# Reshaping a nanobody against a HARE-type helix-turn-helix protein

The target is an HTH HARE-type domain-containing protein from the Parcubacteria group.

Target sequence: MINFDPQKLNQRLQEIKDLEKKKAEIEARLALITGLIQETDPLPKGFDYRETILKIFEDASDMDLNIDDVTKQITIKYNFRVDRKAVANRINYLTDRDKKLQRIKGKRGFYRLFEKEREQEEINEYQIKQAM

Starting nanobody: QVQLQESGGGLVQPGGSLRLSCAASGRSFDIYAMGWFRQAPGKGREFVASIILYDGSTDYTDSVKGRFTISRDNAKNTMYLQMNNLKPEDTATYYCARARTLTGLTDIENYQHWGQGTQVTVSS

The two are predicted to dock like this:
């Protein structure tokens, strides 16, 4: 007869919680220490998150991009270290409020240009091909 | 839409070199990632190398590290694979491909556009 002790299970669960708390404290301390090193640059003059992110997706209308992909493209293209959280917030706003982007079913964390705009581009291309 | 055309394949002796080219049509070449895959007779298509065109970041399968170099020229919309110290096991049809993502570039399912392939044969 296997003796299942609920009190031992609770002790293991508490140990997991304690370890997770310690992990979070270590991560917070690392972030504080690395925060003495500049993590992000001030925004360039004329830079707008919304316009820039939308342009990236419009130029890559056949790509699936996650937040890290977009952050990397902004960092490289504009030569400054952009705040990933600010990028994420703007992507969510463009997706959920503005309906300019859509999430990809089955591909968690990836976004693409809203399908209605892609559908119109396909119609326009077909019409150009028929104009002879 | 985008069209990819490989060139530069051929027959070469072991230890020899070849340079493959992949010309891409269309706009906005530098926002994509691209890769080389190869397929030997009777085998599946396997990852060889990838490059993120904007920043030049590369990745290679272990069996080609130190021998193959992927590169690009964004002004010419062209990706390259320099293959040095070729071995008989490198014999395959080589395909260039353009990814739909910037991550997971060893995963063939992330590549949406493919060239027709160019034959590389390494034989004594």
């Amino acid at each position: 007869m296997i003796n299942f002790d609920p009190q031992k299970l609770n002790q293991r669960l508490q140990e997991i919680k304690d370890l997770e708390k310690k992990k979070a404290e270590i991560e917070a301390r690392l972030a504080l220490i690395t925060g003495l090193i500049q993590e992000t640059d001030p925004l360039p003059k004329g830079f707008d998150y919304r316009e820039t992110i939308l342009k990236i997706f419009e130029d890559a209308s056949d790509m699936d991009l996650n937040i890290d992909d977009v952050t990397k493209q902004i960092t490289i293209k504009y030569n400054f270290r952009v705040d990933r959280k600010a990028v994420a917030n703007r992507i969510n706003y463009l997706t959920d409020r503005d309906k300019k982007l859509q999430r990809i079913k089955g591909k968690r964390g990836f976004y693409r240009l809203f399908e209605k705009e892609r559908e119109q581009e396909e119609i326009n291309e077909y019409q150009i091909k028929q104009a002879m | 839409q985008v069209q990819l055309q490989e060139s530069g394949g051929g027959l070469v002796q072991p230890g020899g070199s070849l340079r493959l080219s992949c010309a891409a049509s269309g706009r906005s070449f530098d926002i994509y990632a691209m890769g080389w895959f190869r397929q030997a007779p009777g085998k599946g298509r396997e990852f060889v190398a990838s490059i993120i065109l904007y920043d030049g970041s590369t990745d290679y399968t272990d069996s080609v590290k130190g021998r193959f170099t992927i590169s690009r020229d964004n002004a010419k919309n062209t990706m390259y694979l320099q293959m040095n110290n070729l071995k008989p096991e490198d014999t395959a049809t080589y395909y260039c491909a353009r990814a739909r993502t910037l991550t997971g570039l060893t995963d063939i399912e992330n590549y949406q556009h493919w060239g027709q392939g160019t034959q590389v044969t390494v034989s004594s």

The site centres on a target loop running from Ala60 to Asn66, where hydrophobic Met63 and Leu65 alternate with acidic Asp62 and Asp64. Neighbouring helices contribute Asp59, Asp69, Lys72, Gln73 and Ile76, and another loop supplies Lys107 and Phe110. The nanobody meets this surface with all three binding loops, CDR1, CDR2 and CDR3. Numbering is sequential along each chain.

All structures and outcomes here come from a structure prediction model, with no measurement of binding behind them. Each round makes one or more swaps in the parent, the best nanobody so far, and is judged against it.

## Round 1: isoleucine 31 to histidine, tyrosine 32 to methionine, serine 57 to alanine

Predicted affinity is lower, and the parent stays. In its CDR1, Ile31 rests against target Asp59 and Ala60, while Tyr32 hydrogen-bonds to target Asp62 and lies against Met63. Ser57, in CDR2, only grazes target Lys72. Methionine cannot reproduce tyrosine's hydrogen bond, but the variant has no reliable placement and no single swap can be blamed.

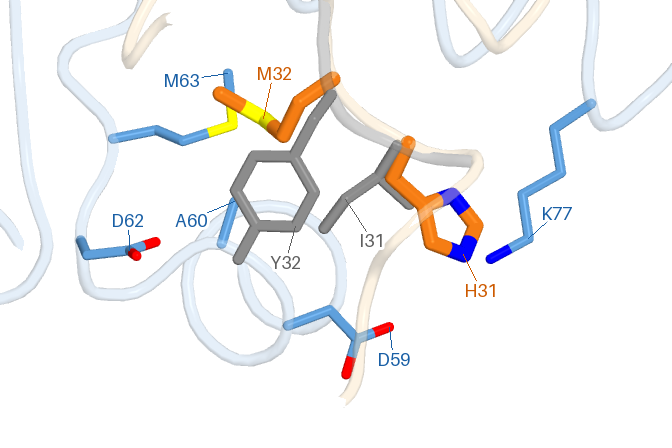
Isoleucine 31 to histidine and tyrosine 32 to methionine on the parent's pose, with old side chains gray, new ones orange and target residues, including Asp59, Asp62 and Met63, blue. Only one of the repeated predictions is pictured each time, with dashes for its possible hydrogen bonds; the discussion ignores those that don't recur across predictions.

## Round 2: isoleucine 31 to serine

The modelled interface improves greatly, and this variant becomes the parent. Where isoleucine presses against target Asp59 and Ala60, serine only brushes them, along with Met63 and Lys77. Nearby, binder Ser28 now settles against target Asp59 and hydrogen-bonds to its backbone. A small polar residue may suit these charged surroundings and let CDR1 seat better.

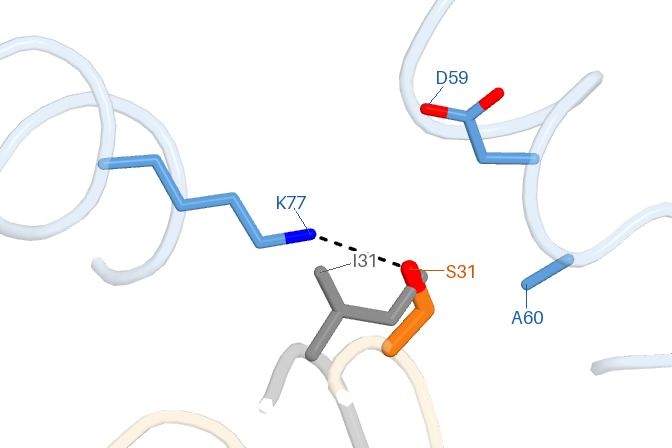
Isoleucine 31 to serine, beside target Asp59, Ala60 and Lys77.

## Round 3: threonine 103 to glutamate

Predicted affinity is about the same, so the swap is dropped. Thr103, in CDR3, hardly reaches target Phe110. The longer glutamate lies against both Phe110 and Asp69 of the target, but repulsion from that aspartate may cancel the value of the added contact.

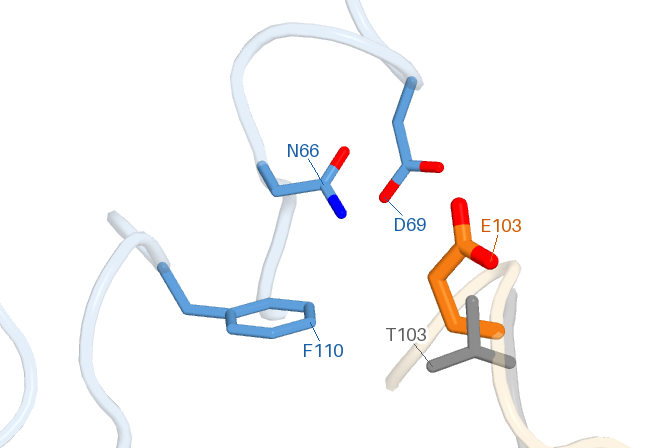
Threonine 103 to glutamate, near target Asn66, Asp69 and Phe110.

## Round 4: tyrosine 54 to histidine, aspartate 55 to glutamate, threonine 101 to arginine

These swaps are predicted to diminish binding sharply and are discarded. In the parent's CDR2, Tyr54 leans on target Gln73 and Ile76, and Asp55 forms a salt bridge with target Lys72. Thr101, in CDR3, skims target Met63, Asp64 and Lys107.

The variant cannot be placed with confidence. A smaller ring at 54, a longer acid at 55 or a positive charge near target Lys107 could each be responsible.

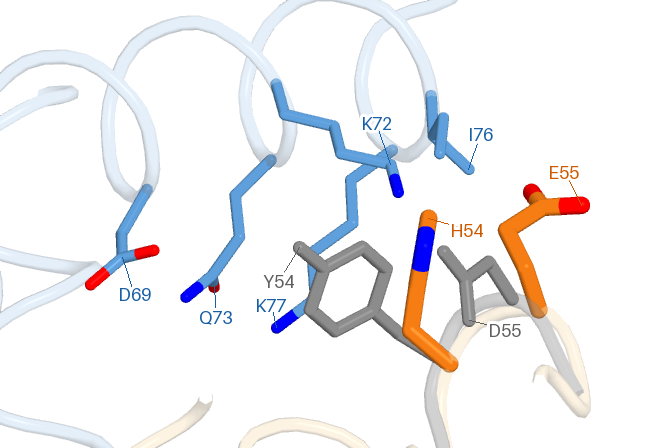
Tyrosine 54 to histidine and aspartate 55 to glutamate on the parent's pose, near target Lys72, Gln73 and Ile76.

## Round 5: tyrosine 32 to asparagine

The modelled interface deteriorates severely, and tyrosine stays. Its ring covers target Ala60 and Met63 while it hydrogen-bonds to Asp62. Asparagine can also form hydrogen bonds, but it is shorter and has no ring. This swap alone leaves no dependable pose, which suggests that tyrosine's reach and broad surface help anchor CDR1.

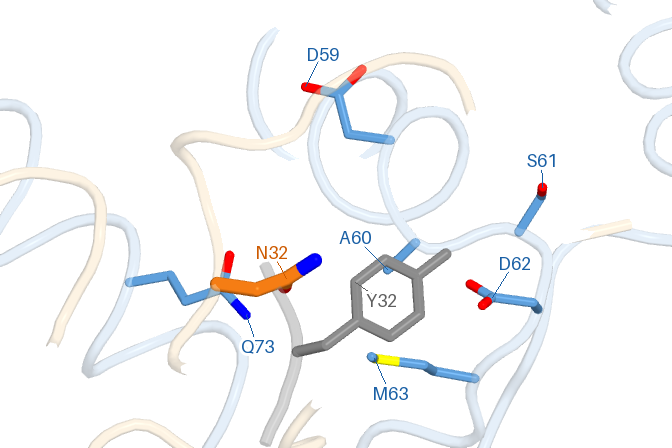
Tyrosine 32 to asparagine, by target Ala60, Asp62 and Met63.

## Round 6: serine 31 to proline

Predicted affinity is far lower, so serine remains. Its faint contacts with target Asp59, Ala60, Met63 and Lys77 hardly explain why the variant lacks a convincing pose. The cause may lie in the backbone, since proline restricts loop shape and removes an amide hydrogen.

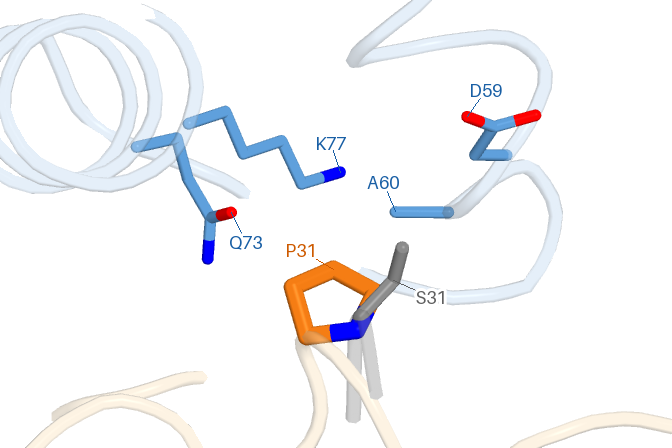
Serine 31 to proline, near target Asp59, Ala60 and Lys77.

## Round 7: threonine 101 to serine, threonine 103 to glutamate, glutamine 112 to arginine

Predicted binding holds roughly steady, and these CDR3 swaps are not kept. Ser101, like threonine, touches the target only lightly. Glu103 gains a hydrogen bond to target Asn66. Binder Arg112 turns glutamine's glancing contact with target Asp62 into a hydrogen bond to its backbone, but approaches the target's own Arg112, a like charge.

In CDR1, Ser28 and Tyr32 exchange old hydrogen bonds for new ones. The gains and costs may simply balance.

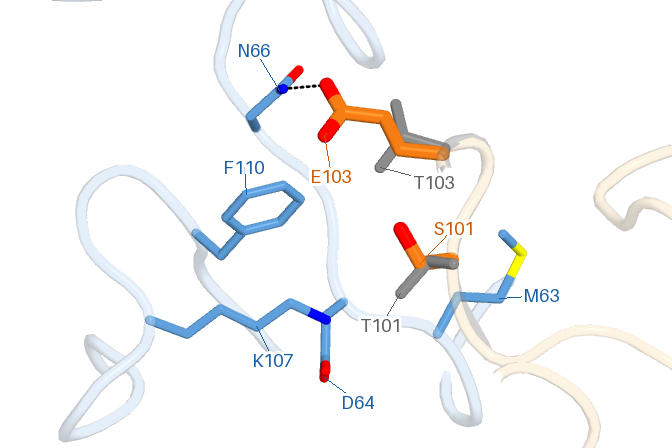
Threonine 101 to serine and threonine 103 to glutamate, near target Asn66, Lys107 and Phe110.

## Round 8: serine 31 to phenylalanine

This swap is predicted to diminish binding greatly and is rejected. Phenylalanine presses against target Asp59, Ala60 and Lys77, which serine merely brushes, and the nanobody shifts. Binder Arg100 gains a salt bridge with target Asp64, without rescuing the design. As with isoleucine, bulk at 31 seems to interfere with seating even though it adds contact.

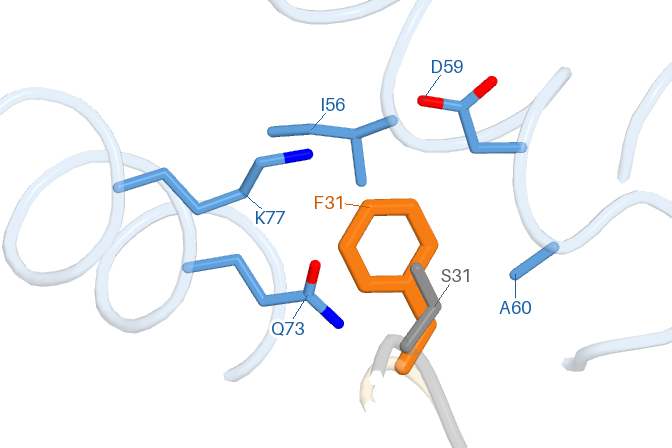
Serine 31 to phenylalanine, beside target Asp59, Ala60 and Lys77.

## Round 9: tyrosine 54 to serine, aspartate 55 to serine, alanine 99 to valine

Predicted affinity is much lower, and the parent stands. Serines offer neither the ring that meets target Gln73 and Ile76 nor the charge that pairs with Lys72. Valine enlarges a CDR3 position that scarcely touches target Met63. No trustworthy pose emerges, so damage to the CDR2 contacts is plausible but cannot be separated from the third swap.

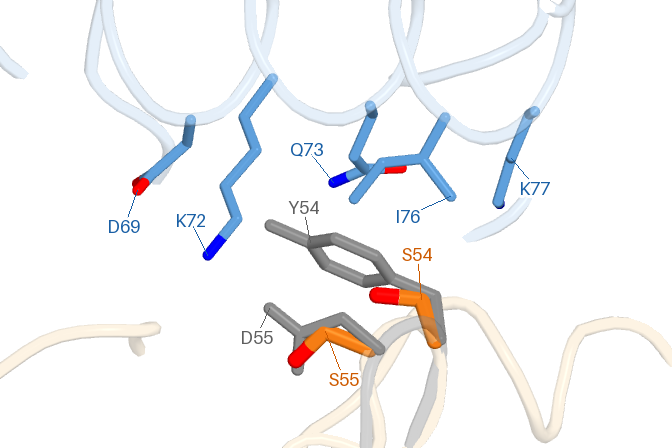
Tyrosine 54 to serine and aspartate 55 to serine on the parent's pose, near target Lys72, Gln73 and Ile76.

## Round 10: arginine 27 to glycine, serine 28 to arginine, leucine 102 to phenylalanine

The modelled interface improves, and all three swaps pass into a new parent. In CDR1, Gly27 gives up arginine's salt bridges with target Asp59 and Glu121 and its hydrogen bond to the Glu58 backbone. Arg28 keeps a positive charge beside target Asp59 and, like serine, lies against it and bonds to its backbone. It also comes near target Lys55 and Lys77, which share its charge.

In CDR3, Phe102 meets the same target residues as leucine: Met63, Leu65 and Asp69. Its ring may fill this largely hydrophobic patch better, though no swap is tested alone.

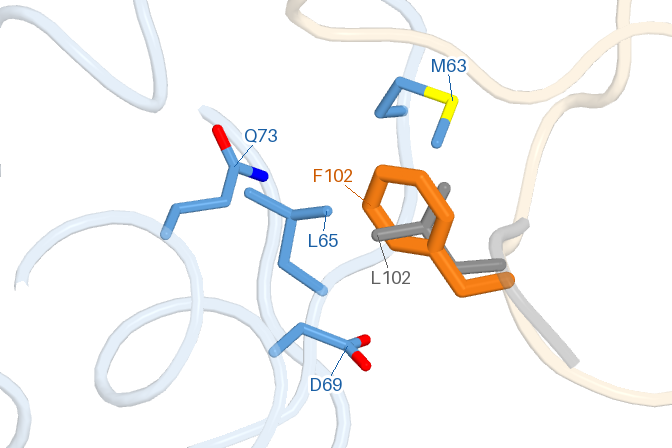
Leucine 102 to phenylalanine, against target Met63, Leu65 and Asp69.

## Round 11: serine 31 to threonine, tyrosine 32 to phenylalanine, alanine 99 to leucine

Predicted binding diminishes steeply, and the set is dropped. In this parent, Ser31 rests on target Asp59 and hydrogen-bonds to Lys77, while Tyr32 still bonds to target Asp62. Phenylalanine removes the tyrosine hydroxyl, threonine adds a branch at 31, and leucine adds bulk near target Met63. Without a reliable pose, the cause stays open.

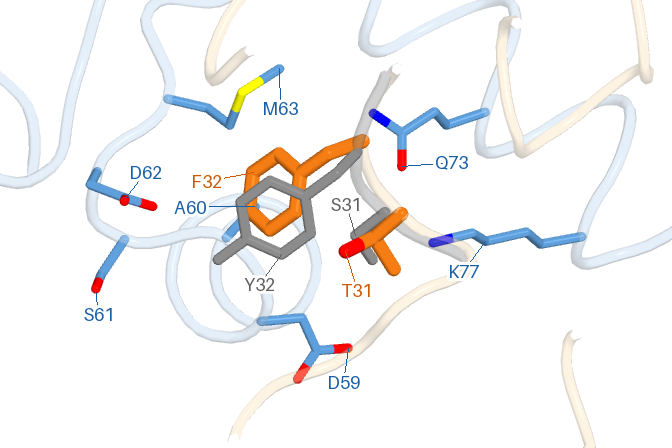
Tyrosine 32 to phenylalanine and serine 31 to threonine on the parent's pose, near target Asp59, Asp62 and Lys77.

## Round 12: threonine 103 to glutamate

On this parent too, predicted affinity is essentially unchanged, and threonine stays. Glutamate makes fuller contact with target Phe110 and hydrogen-bonds to Asn66. It again sits near the negative charge of target Asp69, which may offset those gains.

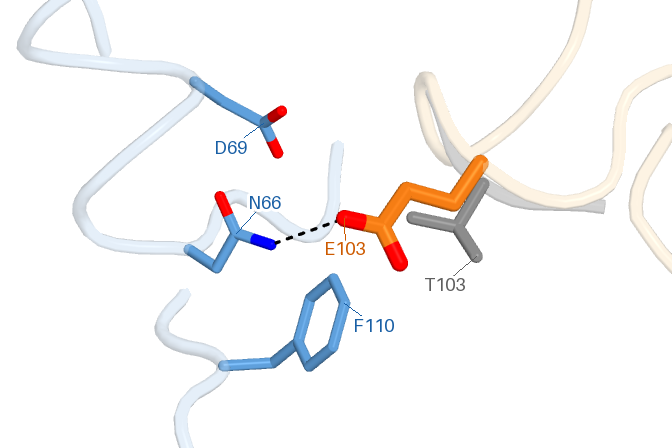
Threonine 103 to glutamate, among target Asn66, Asp69 and Phe110.

## Round 13: glycine 27 to arginine

Restoring arginine leaves predicted binding about level, so the parent is retained. Glycine grazes target Asp59, whereas Arg27 lies against target Ile128 without recovering its earlier salt bridges. Binder Ser31 gains contact with target Ala60, and binder Tyr32 moves its hydrogen bond from target Asp62 to the Ser61 backbone. Hydrogen bonds from binder Arg28 to target Asp59 and from binder His113 to target Asp62 disappear, apparently an even trade.

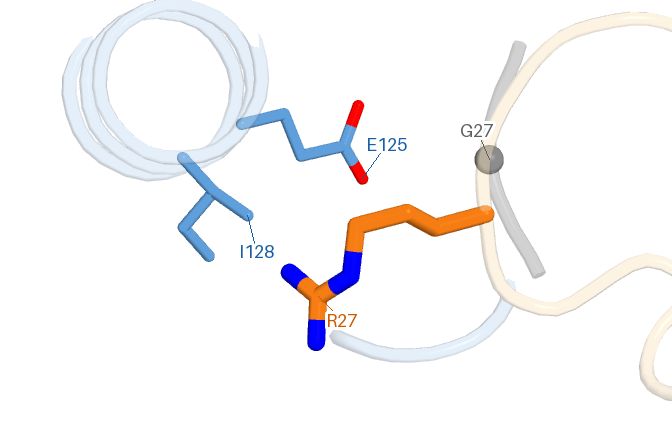
Glycine 27 to arginine, with the parent laid onto the new pose, near target Glu125 and Ile128.

## Round 14: threonine 101 to glutamine

The modelled interface is about as good as before, and the swap is set aside. Threonine only skims target Met63, Asp64, Lys107 and Phe110, while the longer glutamine reaches Lys107 with a hydrogen bond. Binder Gln112 also bonds to the backbone of target Asp62. Such bonds may yield little if they merely replace bonds to water.

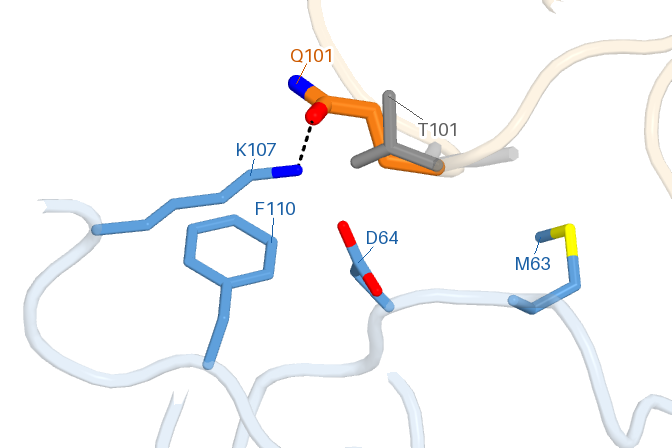
Threonine 101 to glutamine, near target Asp64, Lys107 and Phe110.

## Round 15: aspartate 55 to serine, arginine 98 to glutamate, glutamine 112 to arginine

The modelled interface deteriorates drastically, and none of the swaps is kept. The parent has salt bridges from Asp55 to target Lys72 and from Arg98, in CDR3, to target Asp62. The swaps remove both pairings and put an acid where it could repel Asp62. The variant has no credible pose, but these changes are likelier causes than binder Arg112, which is tolerated in round 7.

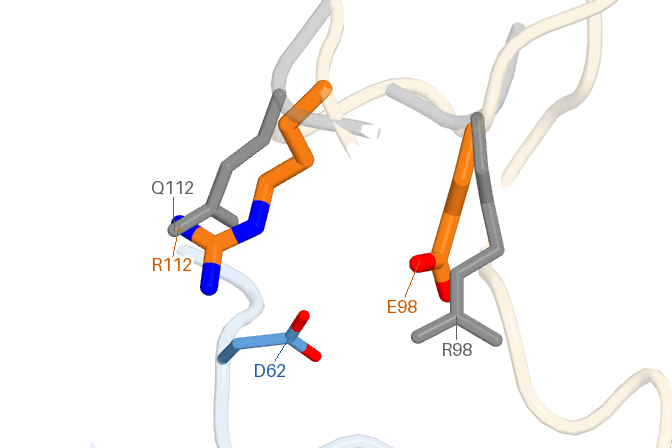
Glutamine 112 to arginine and arginine 98 to glutamate on the parent's pose, beside target Asp62.

## Round 16: glycine 27 to arginine, threonine 101 to glutamine, threonine 103 to glutamate

Together these swaps are predicted to boost binding, and all are kept. Replacing two lightly engaged threonines, Gln101 hydrogen-bonds to target Lys107 and Glu103 to target Asn66. Both lie against target Phe110, although Glu103 remains near target Asp69. Arg27 only brushes target Glu125 and Ile128. As in round 13, binder Ser31 gains contact with target Ala60, while binder Arg28, Tyr32 and His113 lose their previous hydrogen bonds.

Each swap alone makes little difference to the same parent. The two longer CDR3 side chains may support each other around target Phe110, but the contacts do not settle why the combination helps.

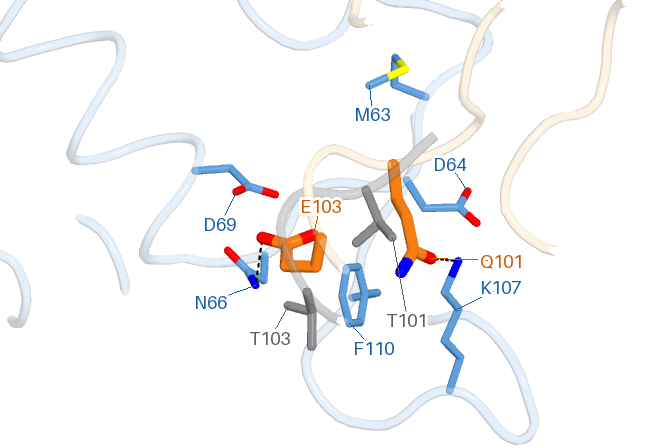
Threonine 101 to glutamine and threonine 103 to glutamate, near target Asn66, Asp69, Lys107 and Phe110.

## The resulting nanobody

The round 16 design is the best overall, with a confidently modelled interface and far higher predicted affinity than the start. It carries serine 28 to arginine, isoleucine 31 to serine, threonine 101 to glutamine, leucine 102 to phenylalanine and threonine 103 to glutamate. Position 27 is back to its original arginine.

Final sequence: QVQLQESGGGLVQPGGSLRLSCAASGRRFDSYAMGWFRQAPGKGREFVASIILYDGSTDYTDSVKGRFTISRDNAKNTMYLQMNNLKPEDTATYYCARARQFEGLTDIENYQHWGQGTQVTVSS

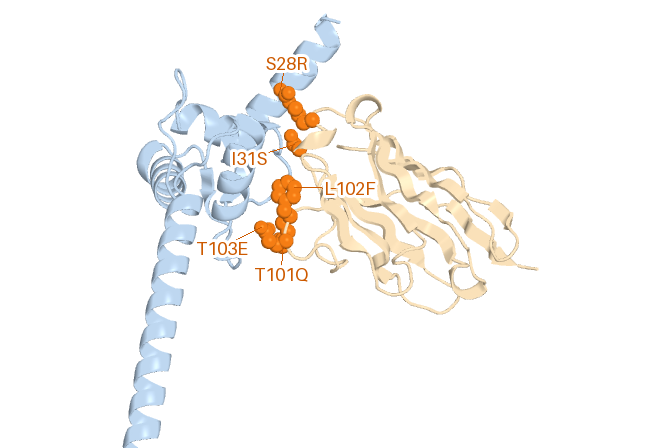
The final complex, with the target pale blue, the nanobody pale orange and side chains that differ from the start as orange spheres.

## What this target wants from a binder

In CDR1, the predictions favor a small serine at 31 and a tyrosine at 32 that covers target Ala60 and Met63. These preferences have the clearest support, because single swaps isolate them. The best design also pairs Arg28 with target Asp59 in a salt bridge.

In CDR2, the favored designs keep aromatic Tyr54 against target Gln73 and Ile76, and acidic Asp55 opposite target Lys72. In CDR3, Arg98 answers the charge of target Asp62, the backbone of Arg100 bonds to that of target Asp64, and hydrophobic Phe102 covers target Met63 and Leu65. Longer polar side chains at 101 and 103 reach target Lys107 and Asn66, though a gain appears only when they come together with Arg27.

The predictions argue against bulky hydrophobic residues or proline at 31, and against shortening Tyr32 to asparagine. Less directly, since the evidence comes from combined swaps, they also disfavor altering Tyr54 and Asp55, reversing the charge at 98 or enlarging Ala99.